# Reading a nanobody interface on an Apple domain

The surface covered by this nanobody was a patch of strands and neighboring loops, rich in lysine, serine and threonine, on an Apple domain-containing protein from Gammaproteobacteria. Every structure and effect described here was predicted, and no binding measurements were involved.

Target sequence: MFKLNSLIALFAFSIFAVEADTLNFEMKEDISLSGKIATVKTSSKYKSVAGCAALCESKNSCAAFVLNTKAGSCSILKTVTKESTKKGSTSGIKS

Starting nanobody: QVQLVESGGGLVQAGGSLRLSCAASGSITSLSNMGWYRQAPGKQRELVAVITSLGYGIYADSVEGRSTISSDNAKNTVYLQLSSLKPEDTAVYYCNAEDDDDDDDDDADLYWGQGTQVTVSS

Co-folded model of the target and the binder:
């Protein structure tokens, strides 16, 4: 009876920490964005949703980001002109 | 320290093709991507293409379908094939490389070549 309570506490902590990184974005799973690309980063710091989102937040000119996990890239966009379905990409449009 | 040397620019007629090369030398083992930007007179520099360390090309909308980025890792060289060239493609083309060594110094993680001129006549 008591073994279930311990697992719930561990999962709750993990979920809370992850969501803080994308608060300022409309998040879109399996979507890529077209628009004017300012830069593409591929270093390990930016190959995660949290890292790519943080990079976009750090730049006033960033309107959106695209994390492409197949390419291993974080694209920072100045404008968004089109959305398209792309498996393995996670996008965030700045709110 | 990384040095990037571009070549292959020149004068070409509209509808023609060019192949740009960028050779990297120096402390290149930590580079995570290489790519191409261009700047036309009176305009801001814009991304053309990037090749990732996994071999994927990412292209600006303006050149997608008319350009191919590729690499020869044995020669530490990245190529940009431009085809169906238009007068609006006239610019100085700059090679760029990103260092994967990501510490305090974000702007120093970027290396730039001196540029190669591409001129497309009508």
């Amino acid at each position: 009876m008591f073994k279930l309570n311990s697992l719930i506490a561990l999962f709750a902590f993990s979920i809370f920490a992850v969501e803080a990184d994308t608060l300022n974005f409309e998040m879109k799973e399996d979507i890529s964005l077209s628009g004017k690309i300012a830069t593409v980063k591929t270093s390990s710091k930016y190959k995660s949703v949290a890292g790519c989102a943080a990079l976009c937040e750090s730049k006033n000119s960033c309107a959106a980001f695209v994390l492409n996990t197949k390419a291993g890239s974080c694209s920072i966009l100045k404008t968004v002109t089109k959305e398209s379905t792309k498996k393995g990409s996670t996008s965030g449009i700045k709110s | 320290q990384v040095q990037l040397v571009e070549s292959g620019g020149g004068l070409v007629q509209a509808g023609g093709s060019l192949r740009l090369s960028c050779a990297a030398s120096g402390s290149i083992t930590s580079l995570s991507n290489m790519g191409w930007y261009r700047q036309a007179p009176g305009k801001q520099r814009e991304l053309v293409a990037v090749i990732t360390s996994l071999g994927y090309g990412i292209y600006a909308d303006s050149v997608e379908g008319r350009s191919t980025i590729s690499s020869d890792n044995a020669k530490n060289t990245v190529y940009l094939q431009l085809s169906s060239l238009k007068p609006e493609d006239t610019a100085v083309y700059y090679c760029n490389a990103e260092d994967d060594d990501d510490d305090d110094d974000d702007d120093a993680d970027l290396y730039w070549g001196q540029g190669t001129q591409v001129t497309v006549s009508s």

Numbering is sequential along each chain rather than by an antibody scheme, and residues belong to the nanobody unless marked as the target's. Initially, all three CDRs met target Thr42, while CDR2 also reached target Val40, Lys70 and Ala71. Each design was compared with the baseline, meaning the best design up to that point.

## The CDR2 face and the acidic CDR3

Ile58His, in CDR2, was strongly disfavored by the calculation. Isoleucine had rested against target Val40, whereas histidine gave no reliable binding pose. A polar ring probably suited this hydrophobic contact poorly.

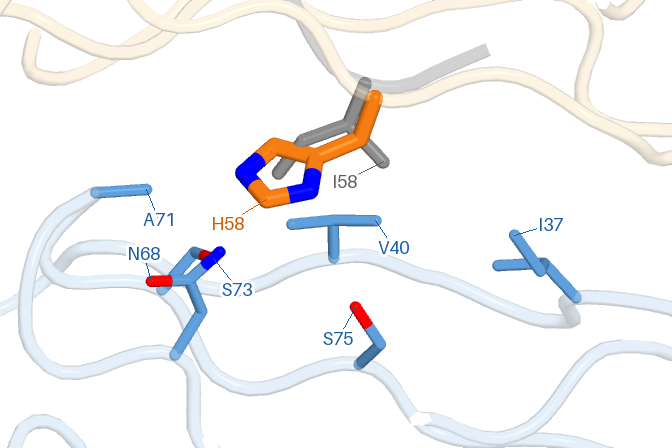
Ile58His near target Ile37, Val40 and Ala71, with the old side chain gray, the new one orange and target residues blue. Here and below, any dashes link polar atoms that lie close in one sampled model; the text counts only contacts that most of the models share.

Asp106Arg, in the aspartate run of CDR3, left the ranking essentially unchanged. Neither side chain made lasting contact with the target, which may explain why even a charge reversal was tolerated.

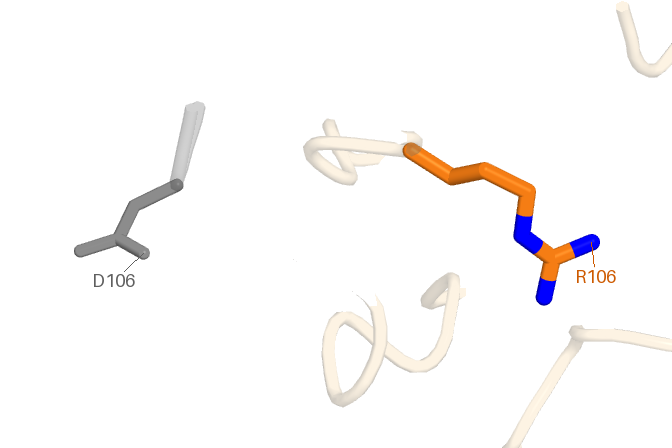
Asp106Arg, with the old binder laid onto the new pose and no target residue close enough to draw.

Thr52Ile in CDR2 was computed to be neutral. Isoleucine still touched target Thr42 and Ala71 but lacked the hydroxyl that had hydrogen-bonded to the Ala71 backbone. Tyr56 also lost target Lys70, while framework Tyr37 gained hydrogen bonds to target Thr39 and the Val40 backbone, possibly in compensation.

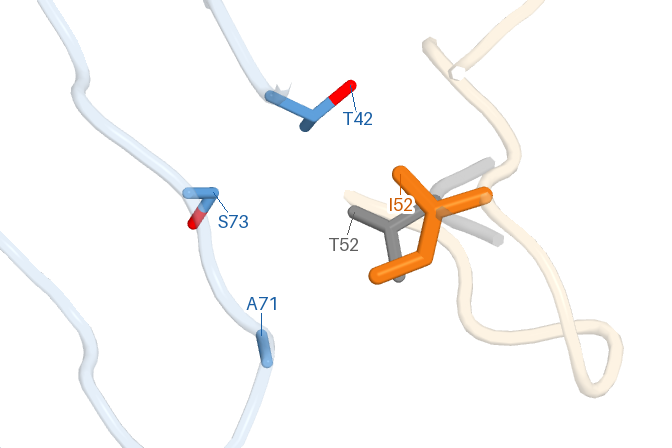
Thr52Ile beside target Thr42, Ala71 and Ser73.

Ile58Val ranked worse. In place of the isoleucine contact with target Val40, there was no dependable pose. Valine is just one carbon shorter, so reach seemed to matter as well as hydrophobicity.

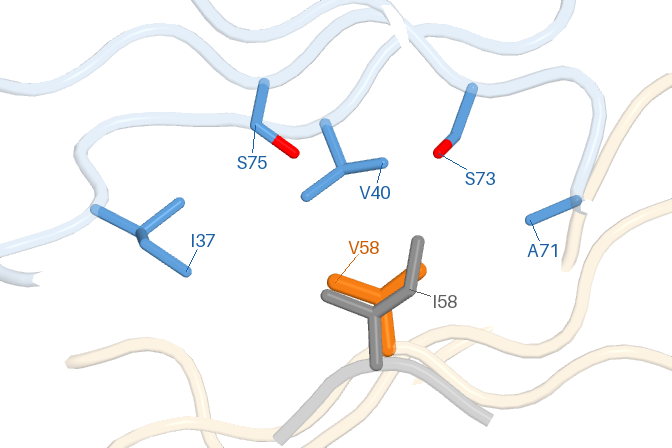
Ile58Val near target Ile37, Val40 and Ala71.

With Ile58Leu, the modelled interface held about level. Leucine leaned on target Ala71 instead of Val40, Thr52 lost its contacts, and Tyr37 bonded to target Thr39 and Val40. An aliphatic side chain as large as isoleucine apparently sufficed, but the starting design remained the baseline.

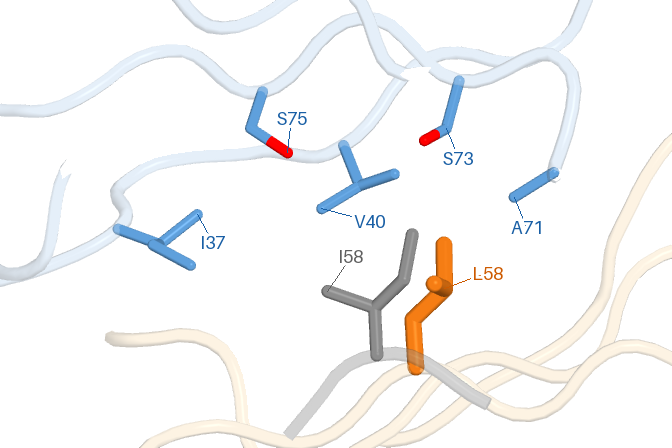
Ile58Leu near target Val40, Ala71 and Ser73.

## The CDR1 edge and the CDR2 turn

Ser32Thr in CDR1 made little difference to the ranking. Threonine preserved serine's backbone and side-chain hydrogen bonds to target Thr42 and also touched target Ser43. Additional contacts elsewhere, including a salt bridge from Asp104 to target Lys45, brought no net benefit.

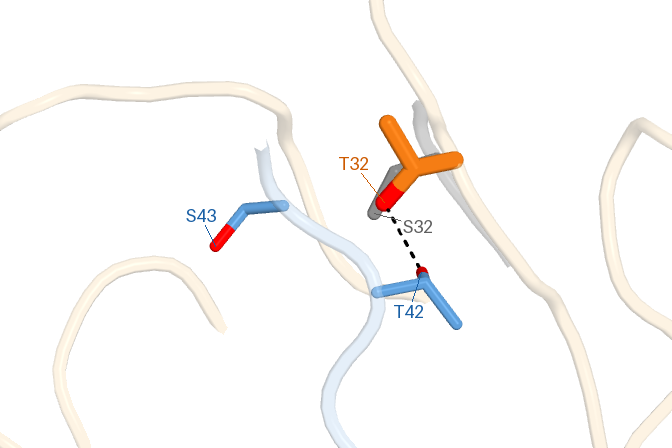
Ser32Thr beside target Thr42 and Ser43.

The calculation was indifferent to Ser32Asn. Asparagine kept a side-chain hydrogen bond to target Thr42 and reached target Ser43, although the backbone bond disappeared, as did the bond from Asp100 to the target Ser44 backbone. Several small polar residues thus seemed interchangeable here.

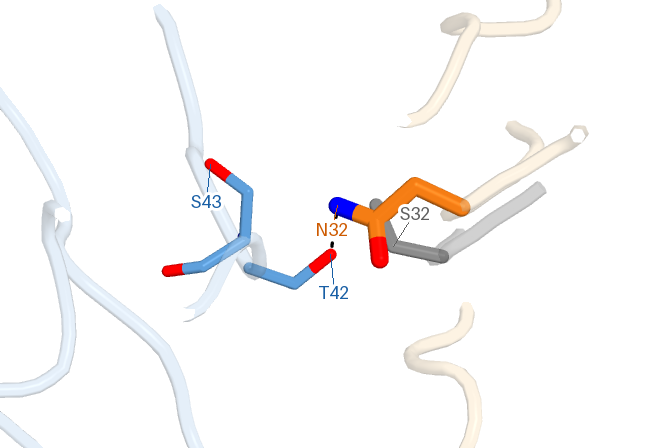
Ser32Asn beside target Thr42 and Ser43.

Ser53Gly in CDR2 was favored by the calculation and became the baseline. Neither residue contacted the target consistently, and the only addition was framework Leu47 touching target Thr39. Glycine permits backbone angles that strain other residues and may have eased the loop, but the contacts alone did not explain the gain.

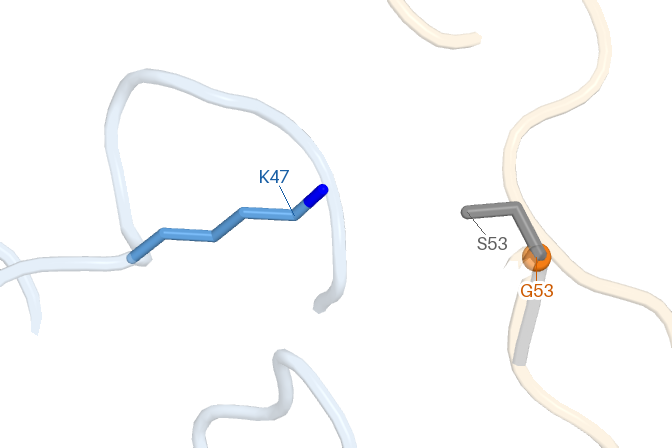
Ser53Gly with target Lys47.

On this Gly53 baseline, Ser32His was computed to be unfavorable. Histidine retained a side-chain hydrogen bond to target Thr42 but not the backbone one. Glu98 lost its close packing with target Lys41 and its bond to the Thr42 backbone, suggesting that the bulky ring disturbed its neighbors.

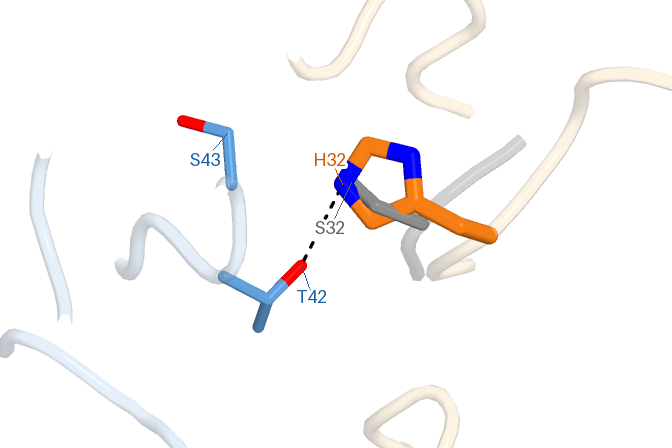
Ser32His beside target Thr42 and Ser43.

## Around target Val40, Lys41 and Ala71

The CDR3 pair Glu98Trp/Asp104Leu was expected to reduce affinity sharply. Glu98 had formed a salt bridge with target Lys41 and a hydrogen bond to the Thr42 backbone, while tryptophan only bonded to the target Val40 backbone. Leu104 gave up aspartate's hydrogen bond to target Tyr46, and Ser32 let go of target Thr42. Removing a charge partner for the lysine was a plausible cause, though neither replacement was tested alone.

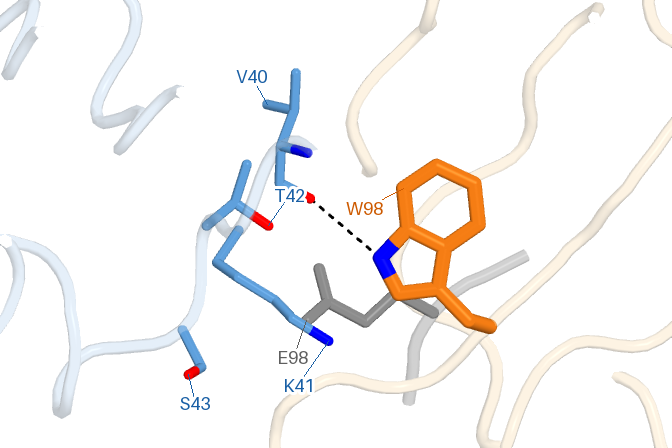
Glu98Trp near target Val40, Lys41, Thr42 and Ser43.

The modelled interface deteriorated greatly with Leu54Phe/Ile58Thr in CDR2. Leu54 had only grazed target Lys70, Ala71 and Gly72, and Ile58 had sat against target Val40. Together the replacements left no trustworthy pose. Short, polar threonine fitted the earlier pattern at position 58, but phenylalanine could also have contributed.

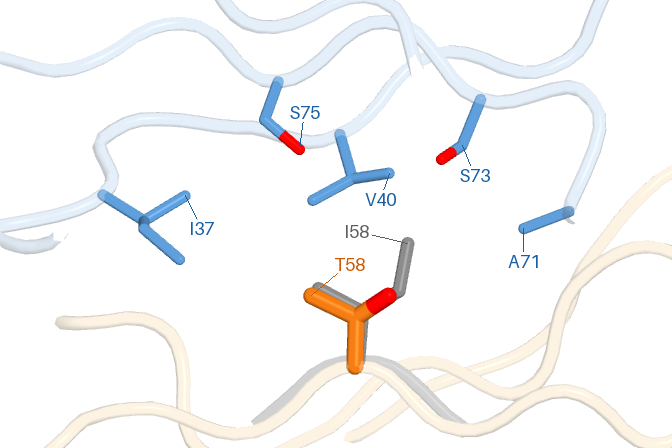
Ile58Thr near target Ile37, Val40 and Ala71.

Asn33Leu in CDR1 ranked worse than the baseline. Leucine exchanged asparagine's hydrogen bond to target Thr42 for nonpolar contact with target Val40, while still touching Thr42. Ser32 also stopped nestling against that threonine. In this setting, the new contact apparently did not repay the losses.

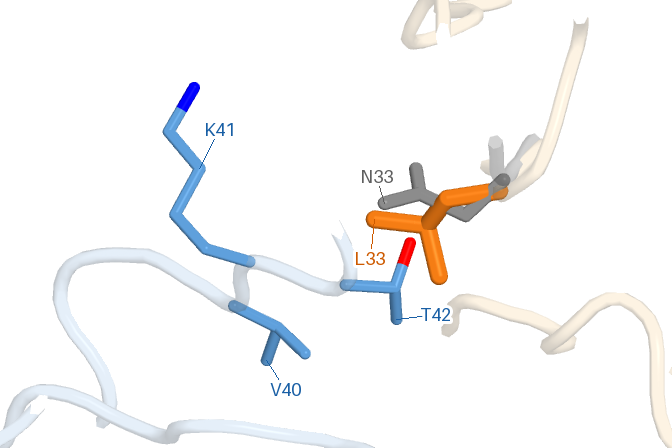
Asn33Leu beside target Val40, Lys41 and Thr42.

Tyr56Ser in CDR2 was disfavored. Tyrosine had spanned target Lys70 and Ala71, but serine reached only the alanine. An aromatic ring offers a broad face to the carbon chain of a lysine, and losing that face probably accounted for the drop.

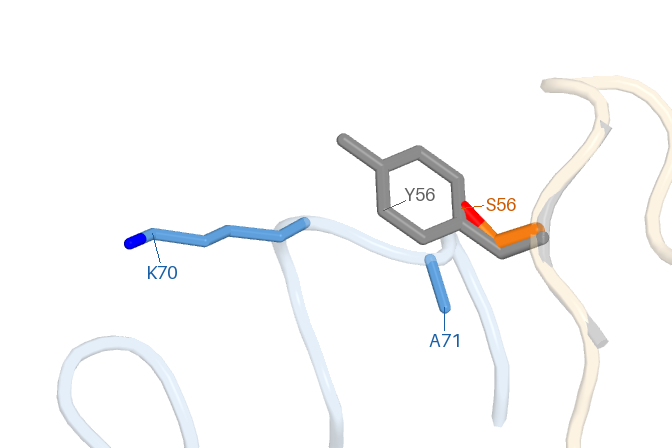
Tyr56Ser beside target Lys70 and Ala71.

Thr52Ile/Tyr56Ile was also computed to be unfavorable. Ile52 lacked the hydrogen bond to the target Ala71 backbone, and Ile56 touched Ala71 without reaching target Lys70. Tyr37 and Glu98 gained contacts with target Thr39 and Ser43, respectively. The result was consistent with a preference for tyrosine at 56, although the two effects could not be separated.

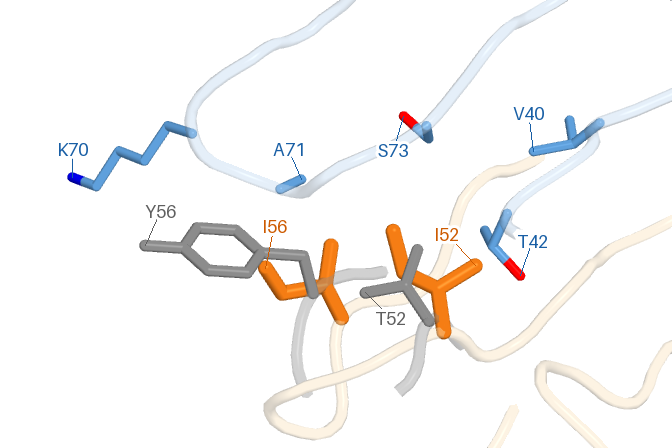
Thr52Ile/Tyr56Ile near target Thr42, Lys70 and Ala71.

## The loops around target Thr42

Leu31Phe/Asn33Leu in CDR1 was expected to enhance affinity and was carried forward with Gly53. Like the leucine it replaced, Phe31 had no persistent target contact. Leu33 left target Thr42 for Val40, and Ser32 loosened its hold on Thr42. In the framework, Leu47 moved from target Thr39 to Ile37, while Asp61 met target Ser34 and formed a backbone hydrogen bond with target Gly35.

Since Asn33Leu alone had ranked worse on the same baseline, Phe31 made the difference in this pairing, perhaps by reshaping CDR1 and shifting how the nanobody sat. Whether it would help without Leu33 was not tested.

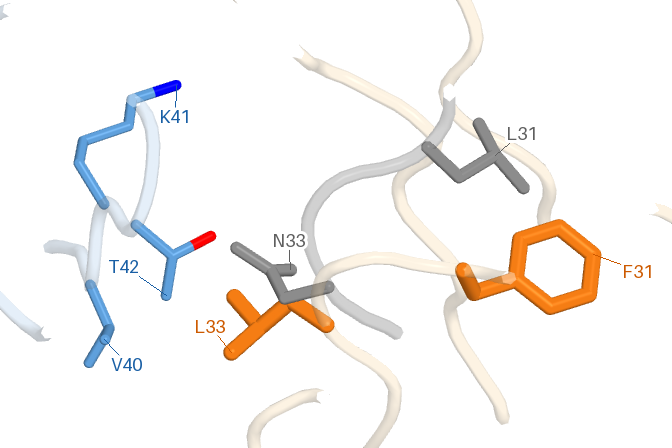
Leu31Phe/Asn33Leu with target Val40, Lys41 and Thr42.

Thr52Ile, applied to this new baseline, ranked far worse. Isoleucine touched target Thr42 and Ala71 but again gave up the hydrogen bond to the Ala71 backbone. Unlike in the starting design, where this replacement had been neutral, Tyr37 gained nothing in return. Its cost therefore appeared to depend on the surrounding interface.

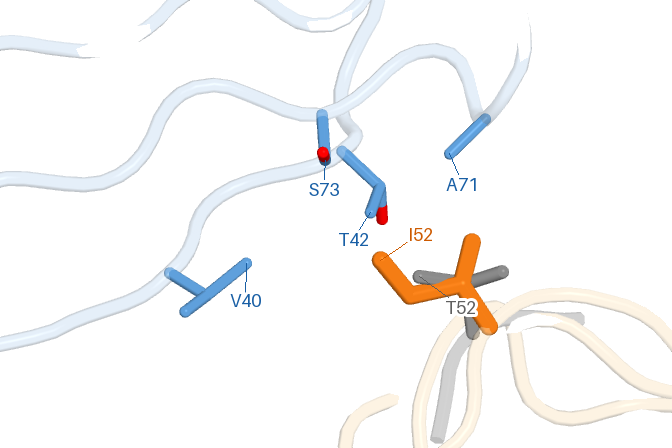
Thr52Ile near target Val40, Thr42 and Ala71.

With Thr52Val, the modelled interface deteriorated. Valine has nearly threonine's shape and touched target Thr42, but it could not bond to the target Ala71 backbone. Tyr56 traded target Lys70 for hydrogen bonds to target Asn68 and Lys86. The similarity in size suggested that the hydroxyl itself mattered on this baseline.

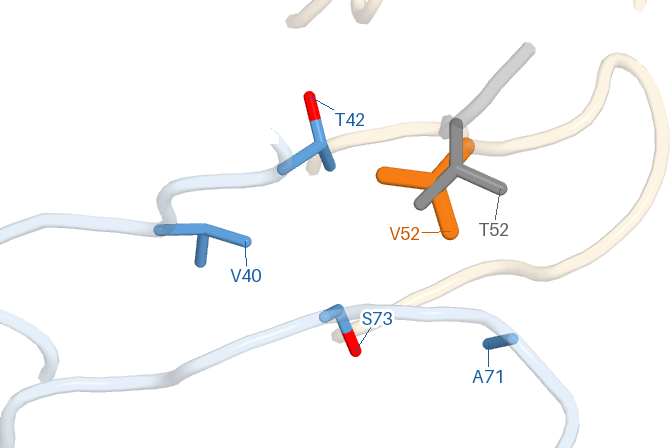
Thr52Val near target Thr42, Ala71 and Ser73.

Asp105Gly in CDR3 ranked about level and was not kept. Aspartate had only brushed target Lys41 and Tyr46, while glycine made a backbone hydrogen bond to Lys41. One modest interaction seemed to substitute for another.

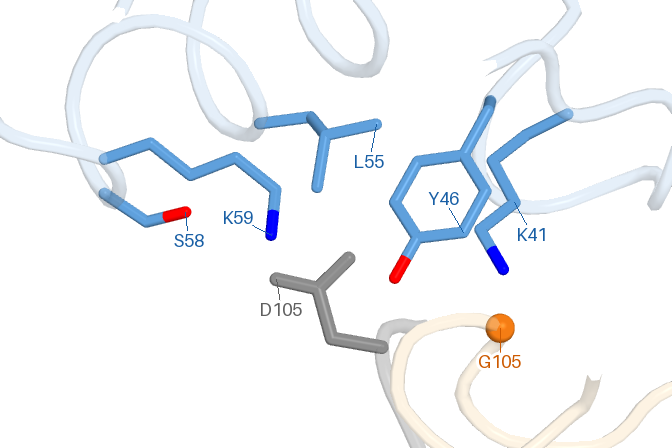
Asp105Gly near target Lys41, Tyr46 and Lys59.

Ser32Pro in CDR1 was computed to be favorable and became the baseline. By then serine had only marginal contact with target Thr42, as did proline, so there was little bonding to sacrifice. The backbone of Asp101 gained a hydrogen bond to target Ser43. Proline may have steadied the loop, though its own contacts did not explain the improvement.

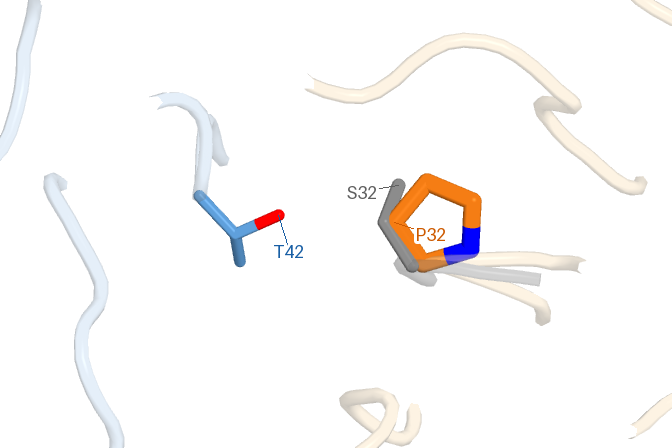
Ser32Pro beside target Thr42.

## The whole interface

The best design carried Leu31Phe/Ser32Pro/Asn33Leu/Ser53Gly. It ranked far better than the start, and its interface was predicted with confidence.

Final nanobody: QVQLVESGGGLVQAGGSLRLSCAASGSITSFPLMGWYRQAPGKQRELVAVITGLGYGIYADSVEGRSTISSDNAKNTVYLQLSSLKPEDTAVYYCNAEDDDDDDDDDADLYWGQGTQVTVSS

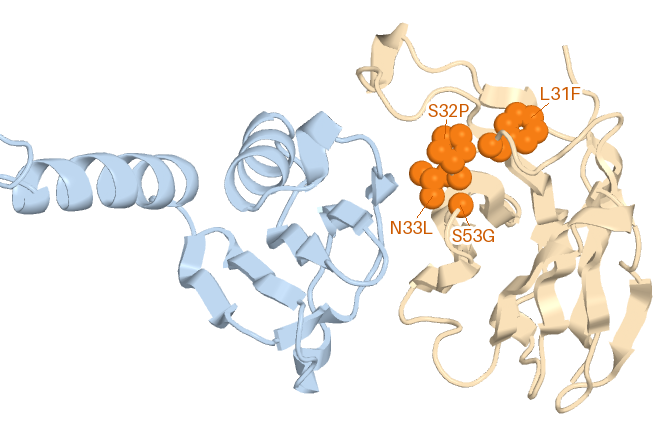
The final complex, with the target pale blue, the binder pale orange and side chains that differ from the start as orange spheres.

Against this target, the predictions favored a hydrophobic cluster of Leu33, Val50 and Ile58 around target Val40, with Leu47 against target Ile37. Position 58 needed a full-sized aliphatic side chain, isoleucine or leucine, and Leu33 paid off only alongside Phe31. Tyrosine was preferred at 56, across target Lys70 and Ala71. Threonine was preferred at 52 once CDR1 had changed, although in the final model it lay against target Thr42 without a steady bond to Ala71.

Polar contacts surrounded that cluster. Glu98 and Asp105 formed salt bridges with target Lys41 and Lys59, though position 105 had tolerated glycine. Framework Asp61 hydrogen-bonded to target Gly35 and Thr81, and Glu64 to target Ser34. Phe31, Pro32 and Gly53 were favored with little or no direct contact, probably through loop shape.

The predictions argued against shorter or polar residues at 58, a small residue at 56, histidine at 32 and, with the remodelled CDR1, a purely nonpolar residue at 52. They also argued against exchanging both Glu98 and Asp104 for hydrophobic side chains on this lysine-rich surface.